Mutating a nanobody against an Ada DNA repair metal-binding domain

The target is a bacterial Ada DNA repair metal-binding domain-containing protein.

Target sequence: MTSPDPTPKLYQLVGPDGTRYSSPDKGTLGGYRKERRYGRLDCKAARRALATGRGYEQQRVFFADEAAAIAAGYRPCAVCMPEAYKAWKTKG

Starting nanobody, numbered sequentially along the chain: QVQLQESGGGLVQAGGSLRLSCAASGNISHDNLTGWYRQAPGKERELVAGIHYRGITFYADSVKGRFTISRDNAKNTVYLQMNSLKPEDTAVYYCAVREYDGSGGYRFKSYWGQGTQVTVSS

Backbone model:
Amino acid sequence: MTSPDPTPKLYQLVGPDGTRYSSPDKGTLGGYRKERRYGRLDCKAARRALATGRGYEQQRVFFADEAAAIAAGYRPCAVCMPEAYKAWKTKG
Amino acid sequence: QVQLQESGGGLVQAGGSLRLSCAASGNISHDNLTGWYRQAPGKERELVAGIHYRGITFYADSVKGRFTISRDNAKNTVYLQMNSLKPEDTAVYYCAVREYDGSGGYRFKSYWGQGTQVTVSS
Repeated sequence: MTSPDPTPKLYQLVGPDGTRYSSPDKGTLGGYRKERRYGRLDCKAARRALATGRGYEQQRVFFADEAAAIAAGYRPCAVCMPEAYKAWKTKG
Repeated sequence: QVQLQESGGGLVQAGGSLRLSCAASGNISHDNLTGWYRQAPGKERELVAGIHYRGITFYADSVKGRFTISRDNAKNTVYLQMNSLKPEDTAVYYCAVREYDGSGGYRFKSYWGQGTQVTVSS
């Protein structure tokens, strides 16, 4: 190994209390804070929204895991996580 | 306007238990997150446990299995039951409520209590 990366990229994550923090680790789930929605990192709807450049990226956040997203009051994406969404609706 | 009052702190021997209470005056919308935080001298404030209005709970790894958060909606009170206390649990414990606005988005107003001291002697 000749050298490490000089500066790691920082991501904006949301903790279980709803507050944001910076981390070099992206986490395992993505989020859209304007509607408190979370979903898979590979969600096609989220990737399309990012590609349009209409402000979605400014609202993009990430979660270490699903427990953090749920604790922060985010709901699962009905498109990429339909079973989690059905479970969330039943409890609501 | 919401005001929070913590109670239940004190001095306790290691291995002992305490129950903290966070009583709210006024109405809190049900779209809220209520949490207990602690701050030891020279350290940053950390989230210890939280409860979402849908009943979902969160615990920091350091307290999981020992602490339990619960809510009594009739009394507008959130509790933190603290068992198997250790000296490293010594801190000022703060209650906080994050009340989301009606937009359905991420914006919230935070209310903080004044704190209650917990001291665990070895």

All structures and changes in binding described here come from computation, not from measurement.

The first mutant is L33->F in the binder's CDR1, where leucine rests against target D17 and A72. Predicted affinity rises, and this becomes the working design. The phenylalanine stays against D17 but leaves A72. A broad ring may fill the space better than leucine, although the contacts alone do not explain the gain.

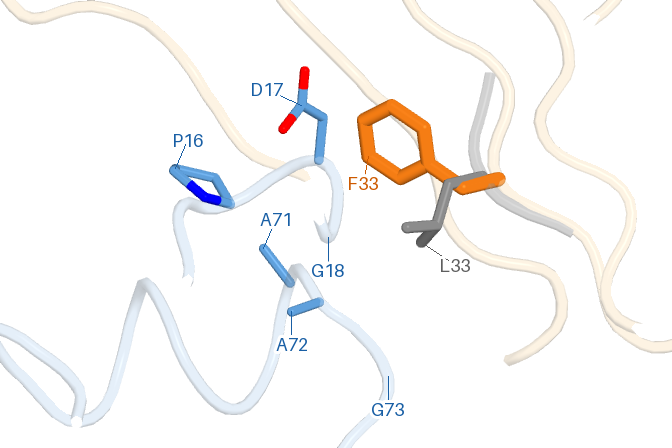
L33->F near target P16, D17 and A72, with the old side chain in gray, the new one in orange and target residues in blue. Here and below, any dashes link polar atoms that lie close in one sampled model; the text goes by what most predictions agree on, which may be fewer bonds.

In CDR2, F58->Y adds a hydroxyl to a ring that lies against target P16 and A71. The mutant ranks about the same, so F58 stays. Tyrosine touches the same two residues, which suggests that the ring does the work and the hydroxyl adds little.

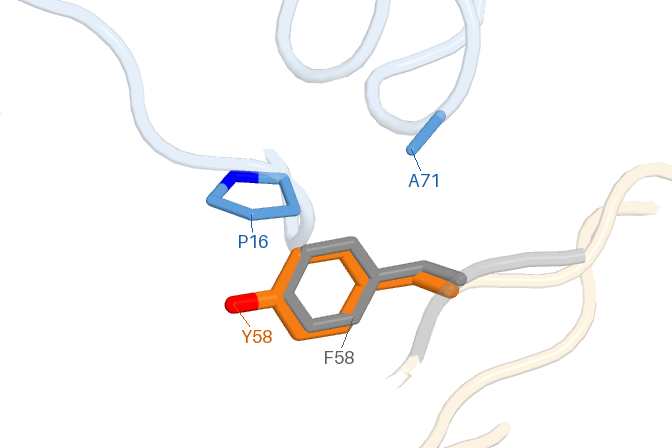
F58->Y beside target P16 and A71.

N32->Y changes a CDR1 asparagine that has no lasting contact with the target. It is strongly disfavored by the calculation, and the complex can no longer be modelled reliably. Asparagine may help shape the loop, or tyrosine may be too bulky here. A residue can evidently matter without holding the target itself.

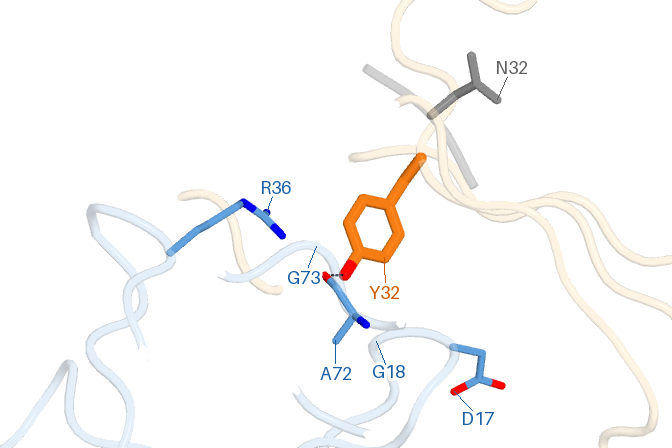
N32->Y with target D17, R36 and A72.

F58->M puts a flexible chain in place of the ring that meets target P16 and A71. This mutant ranks far lower, with no dependable binding orientation. Since tyrosine is tolerated and methionine is not, the position probably needs a flat, rigid ring, and hydrophobicity alone is not enough.

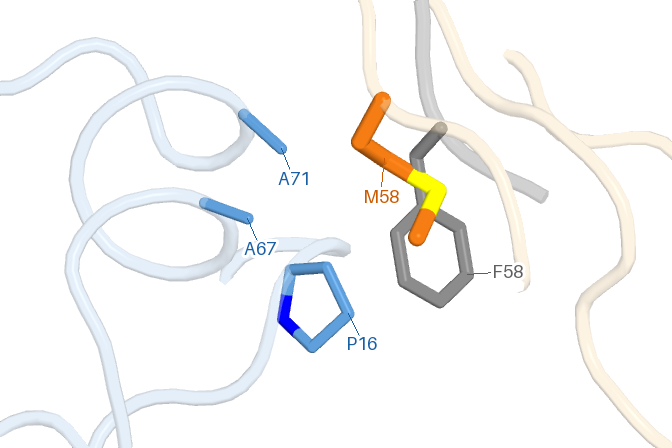
F58->M near target P16, A67 and A71.

In CDR3, Y106->G removes the side chain of a residue that leans on target R33 and shares a backbone-to-backbone hydrogen bond with it. Predicted affinity falls. Glycine only grazes R33. Binder G105 moves its backbone hydrogen bond from target R36 to R33, binder F108 gains contact with target T19, and binder R54 loses its hydrogen bond to the backbone of target W88. The tyrosine likely steadies the loop, with effects across the interface.

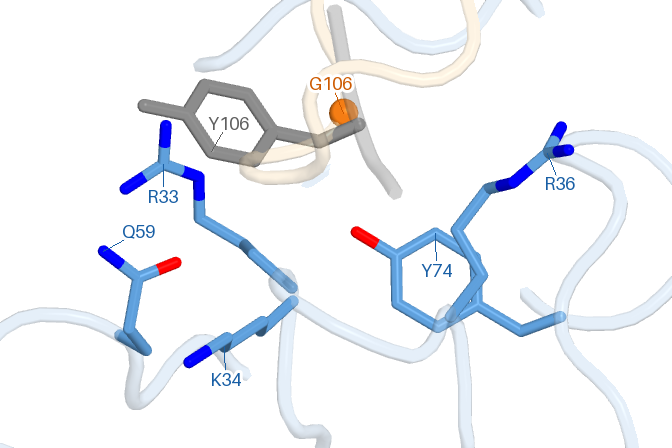
Y106->G with target R33, K34 and R36.

F33->T trades the CDR1 ring lying against target D17 for a small polar side chain. The mutant is far inferior by the score, and its placement on the target is uncertain. Threonine is probably too short to fill the space that leucine and phenylalanine occupy.

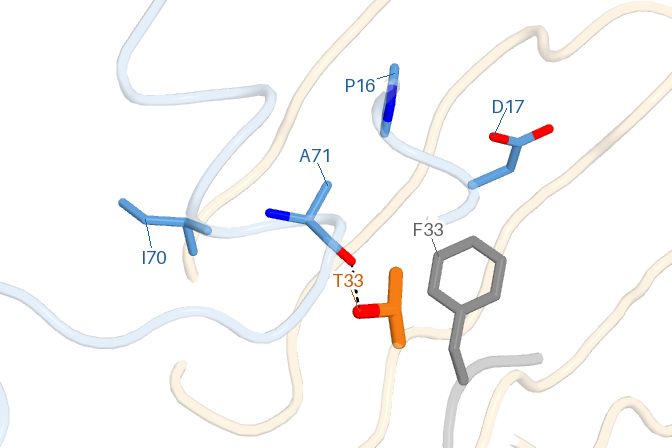
F33->T near target P16, D17 and A71.

H52->N replaces a CDR2 histidine that sits against target G73. The calculation favors it, and N52 joins F33 in the working design. The asparagine hydrogen-bonds to the backbone of target I70 and A71. Elsewhere, binder F33 now reaches target P16, and binder R98 gains a hydrogen bond to target T19. Backbone carbonyls near the end of a helix often lack partners, so a compact amide donor plausibly suits this spot and lets the binder settle more closely.

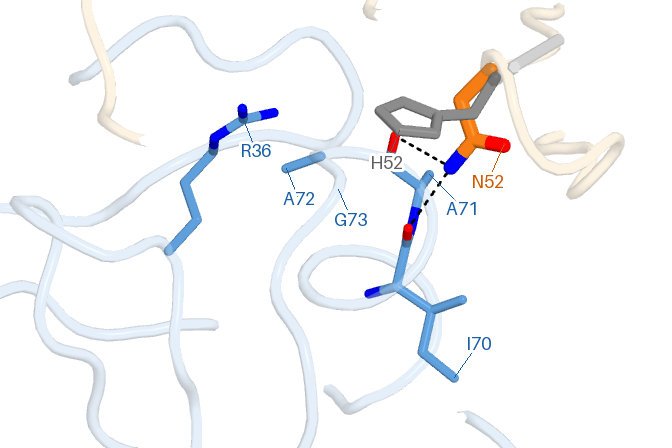
H52->N beside target I70, A71 and G73.

Y100->D puts an acid in CDR3 where tyrosine lies against target R36. Predicted affinity falls steeply, and no reliable complex emerges. Although aspartate could in principle pair with arginine, the tyrosine's long reach and broad face seem to matter more than an opposite charge.

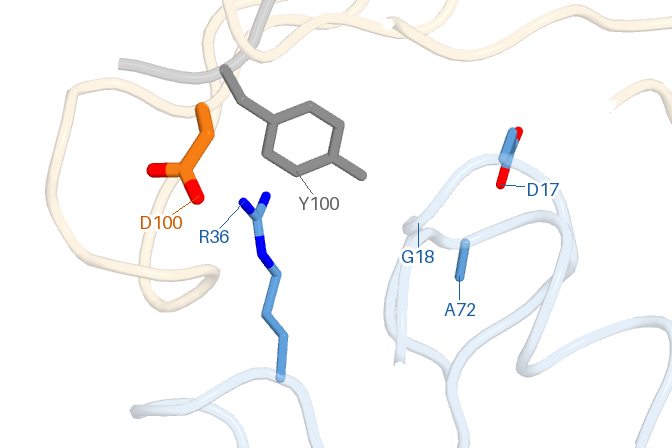
Y100->D with target D17, R36 and A72.

G105->Q adds a side chain to the CDR3 glycine whose backbone hydrogen-bonds to target R36. The mutant ranks lower. That bond disappears, glutamine only brushes target R33 and K34, and binder Y106 loses its backbone bond to R33. A side chain here may push the loop out of the shape that presents its backbone to the target.

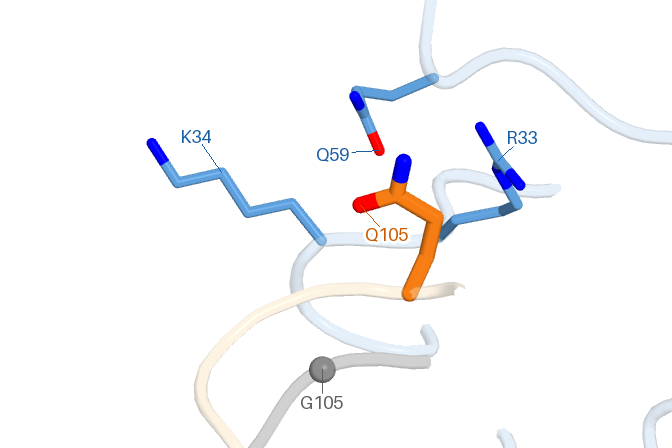
G105->Q near target R33, K34 and Q59, with the earlier binder overlaid on the new pose.

F33->V places a small hydrophobic residue where the ring now covers target P16 and D17. The calculation strongly disfavors it and finds no trustworthy binding mode. Valine resembles threonine in shape and fares similarly, so polarity is unlikely to be the whole problem. Both are short and branch near the backbone, whereas leucine and phenylalanine reach farther.

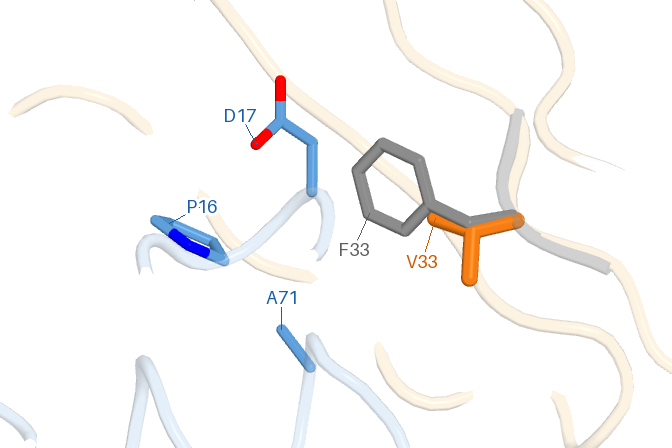
F33->V overlaid on the earlier design's pose, with target P16, D17 and A71.

R54->I changes the CDR2 arginine that lies along target W88 and hydrogen-bonds to its backbone. Predicted affinity is much lower. Isoleucine keeps no stable contact, and two distant hydrogen bonds also go, from binder R98 to target T19 and from binder Y106 to target R33. Arginine's length and hydrogen-bonding tip probably anchor this edge and help hold the rest in register.

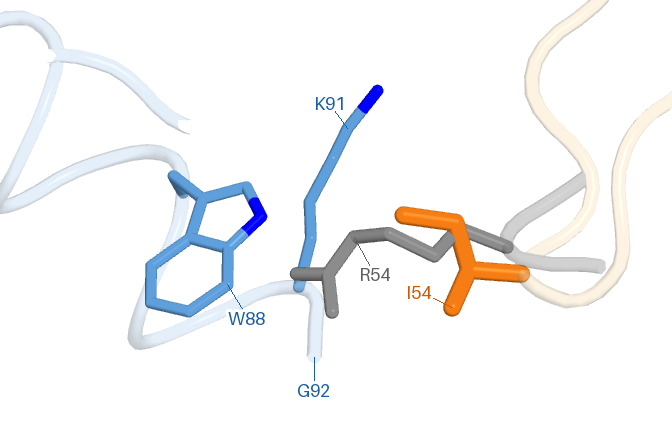
R54->I beside target W88, K91 and G92.

Y100->F removes just the hydroxyl from the ring resting on target R36. The mutant is inferior by the score. Phenylalanine makes only glancing contact with target D17 and R36. Binder N52 gains packing against target A71, but binder Y37 loses its packing against D17, and binder G105 and Y106 lose their backbone hydrogen bonds to the target. The hydroxyl may help position the ring and its loop, while the larger loss with aspartate suggests that the ring also contributes.

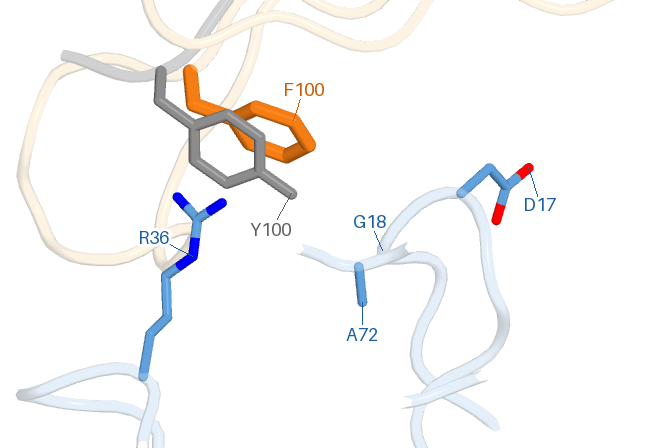
Y100->F near target D17, G18 and R36.

I56->D introduces a charge in CDR2 where isoleucine touches target I70. It ranks higher, so the working design now carries D56 along with F33 and N52. Aspartate keeps the I70 contact and adds a salt bridge to target K91. The gain likely comes from pairing with a lysine that isoleucine could not use.

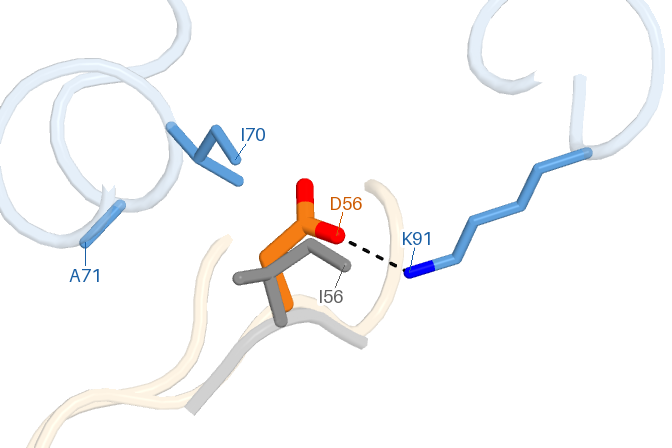
I56->D with target I70, A71 and K91.

G105->P stiffens the backbone at the glycine that hydrogen-bonds to target R36. The calculation disfavors it. Proline settles against target R33 and K34, but the bond to R36 is gone. The added packing apparently does not repay the loss of that bond and of glycine's freedom to bend.

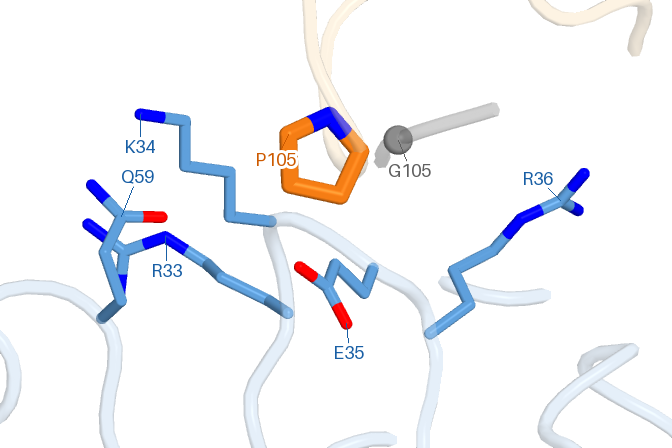
G105->P beside target R33, K34 and R36.

R98->Y replaces the CDR3 arginine that forms a salt bridge with target D17 and a hydrogen bond with target T19. Predicted affinity falls sharply, and the binder cannot be placed with any certainty. Tyrosine has no positive charge, so it probably leaves D17 enclosed by the binder without a countercharge.

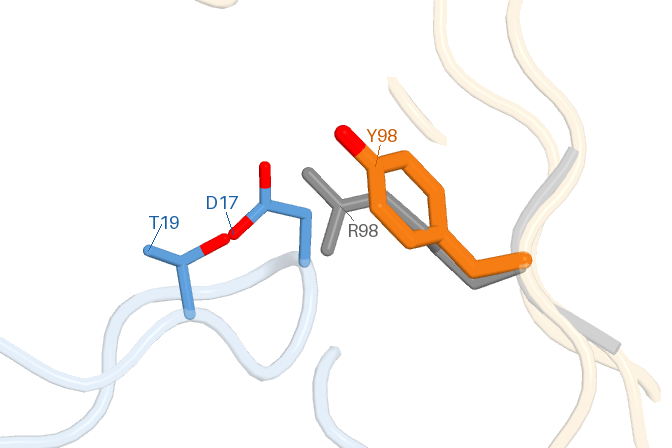
R98->Y overlaid on the earlier design's pose, with target D17 and T19.

G105->D offers an acidic side chain where the glycine backbone bonds to target R36. This mutant ranks lower and is set aside. The binder shifts on the target, and aspartate only skims target R33, forming no salt bridge despite the basic residues nearby. Glutamine, proline and aspartate all lose the same backbone bond, which points to a need for glycine's small size or flexibility.

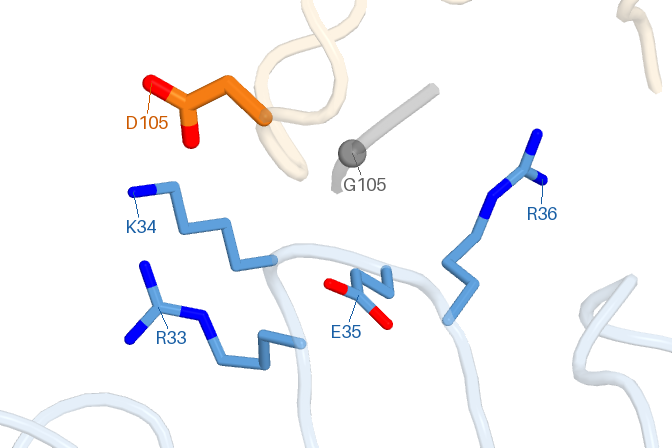
G105->D near target R33, K34, E35 and R36.

The best design overall combines L33->F, H52->N and I56->D. It ranks far higher than the starting nanobody, and its interface is predicted with confidence.

Final sequence: QVQLQESGGGLVQAGGSLRLSCAASGNISHDNFTGWYRQAPGKERELVAGINYRGDTFYADSVKGRFTISRDNAKNTVYLQMNSLKPEDTAVYYCAVREYDGSGGYRFKSYWGQGTQVTVSS

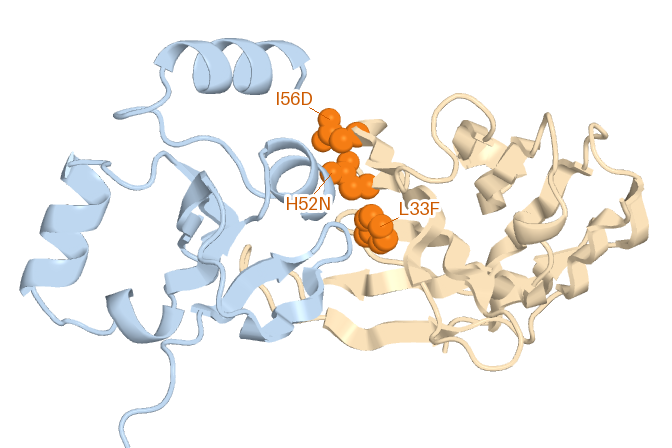
The whole final complex, with the target in pale blue, the binder in pale orange and the side chains that differ from the start as orange spheres.

The predictions favor a binder that surrounds the target's P16 and D17 loop. Binder R98 supplies the positive charge for D17, position 33 does best with a large phenylalanine, and position 58 takes an aromatic ring, either phenylalanine or tyrosine. Binder framework residues Y37 and L47 also meet this loop, and binder F108 touches target G18, though no mutant tests these three.

In CDR2, the predictions favor polar side chains with specific partners: an amide at 52 for the backbone of target I70 and A71, arginine at 54 for target W88, and an acid at 56 for target K91. Around target R33 and R36, they favor tyrosines at binder positions 100 and 106 and glycine at 105. Binder D31, also untested, adds a salt bridge to R36.

The changes to avoid, by these predictions, are short branched residues at binder position 33, methionine at 58, tyrosine at 32, a side chain at 105, and loss of the arginines at 54 and 98 or the tyrosines at 100 and 106. A nearby opposite charge is not reason enough for a mutation: aspartate is favored at 56, where the existing contact survives, and disfavored at 100 and 105.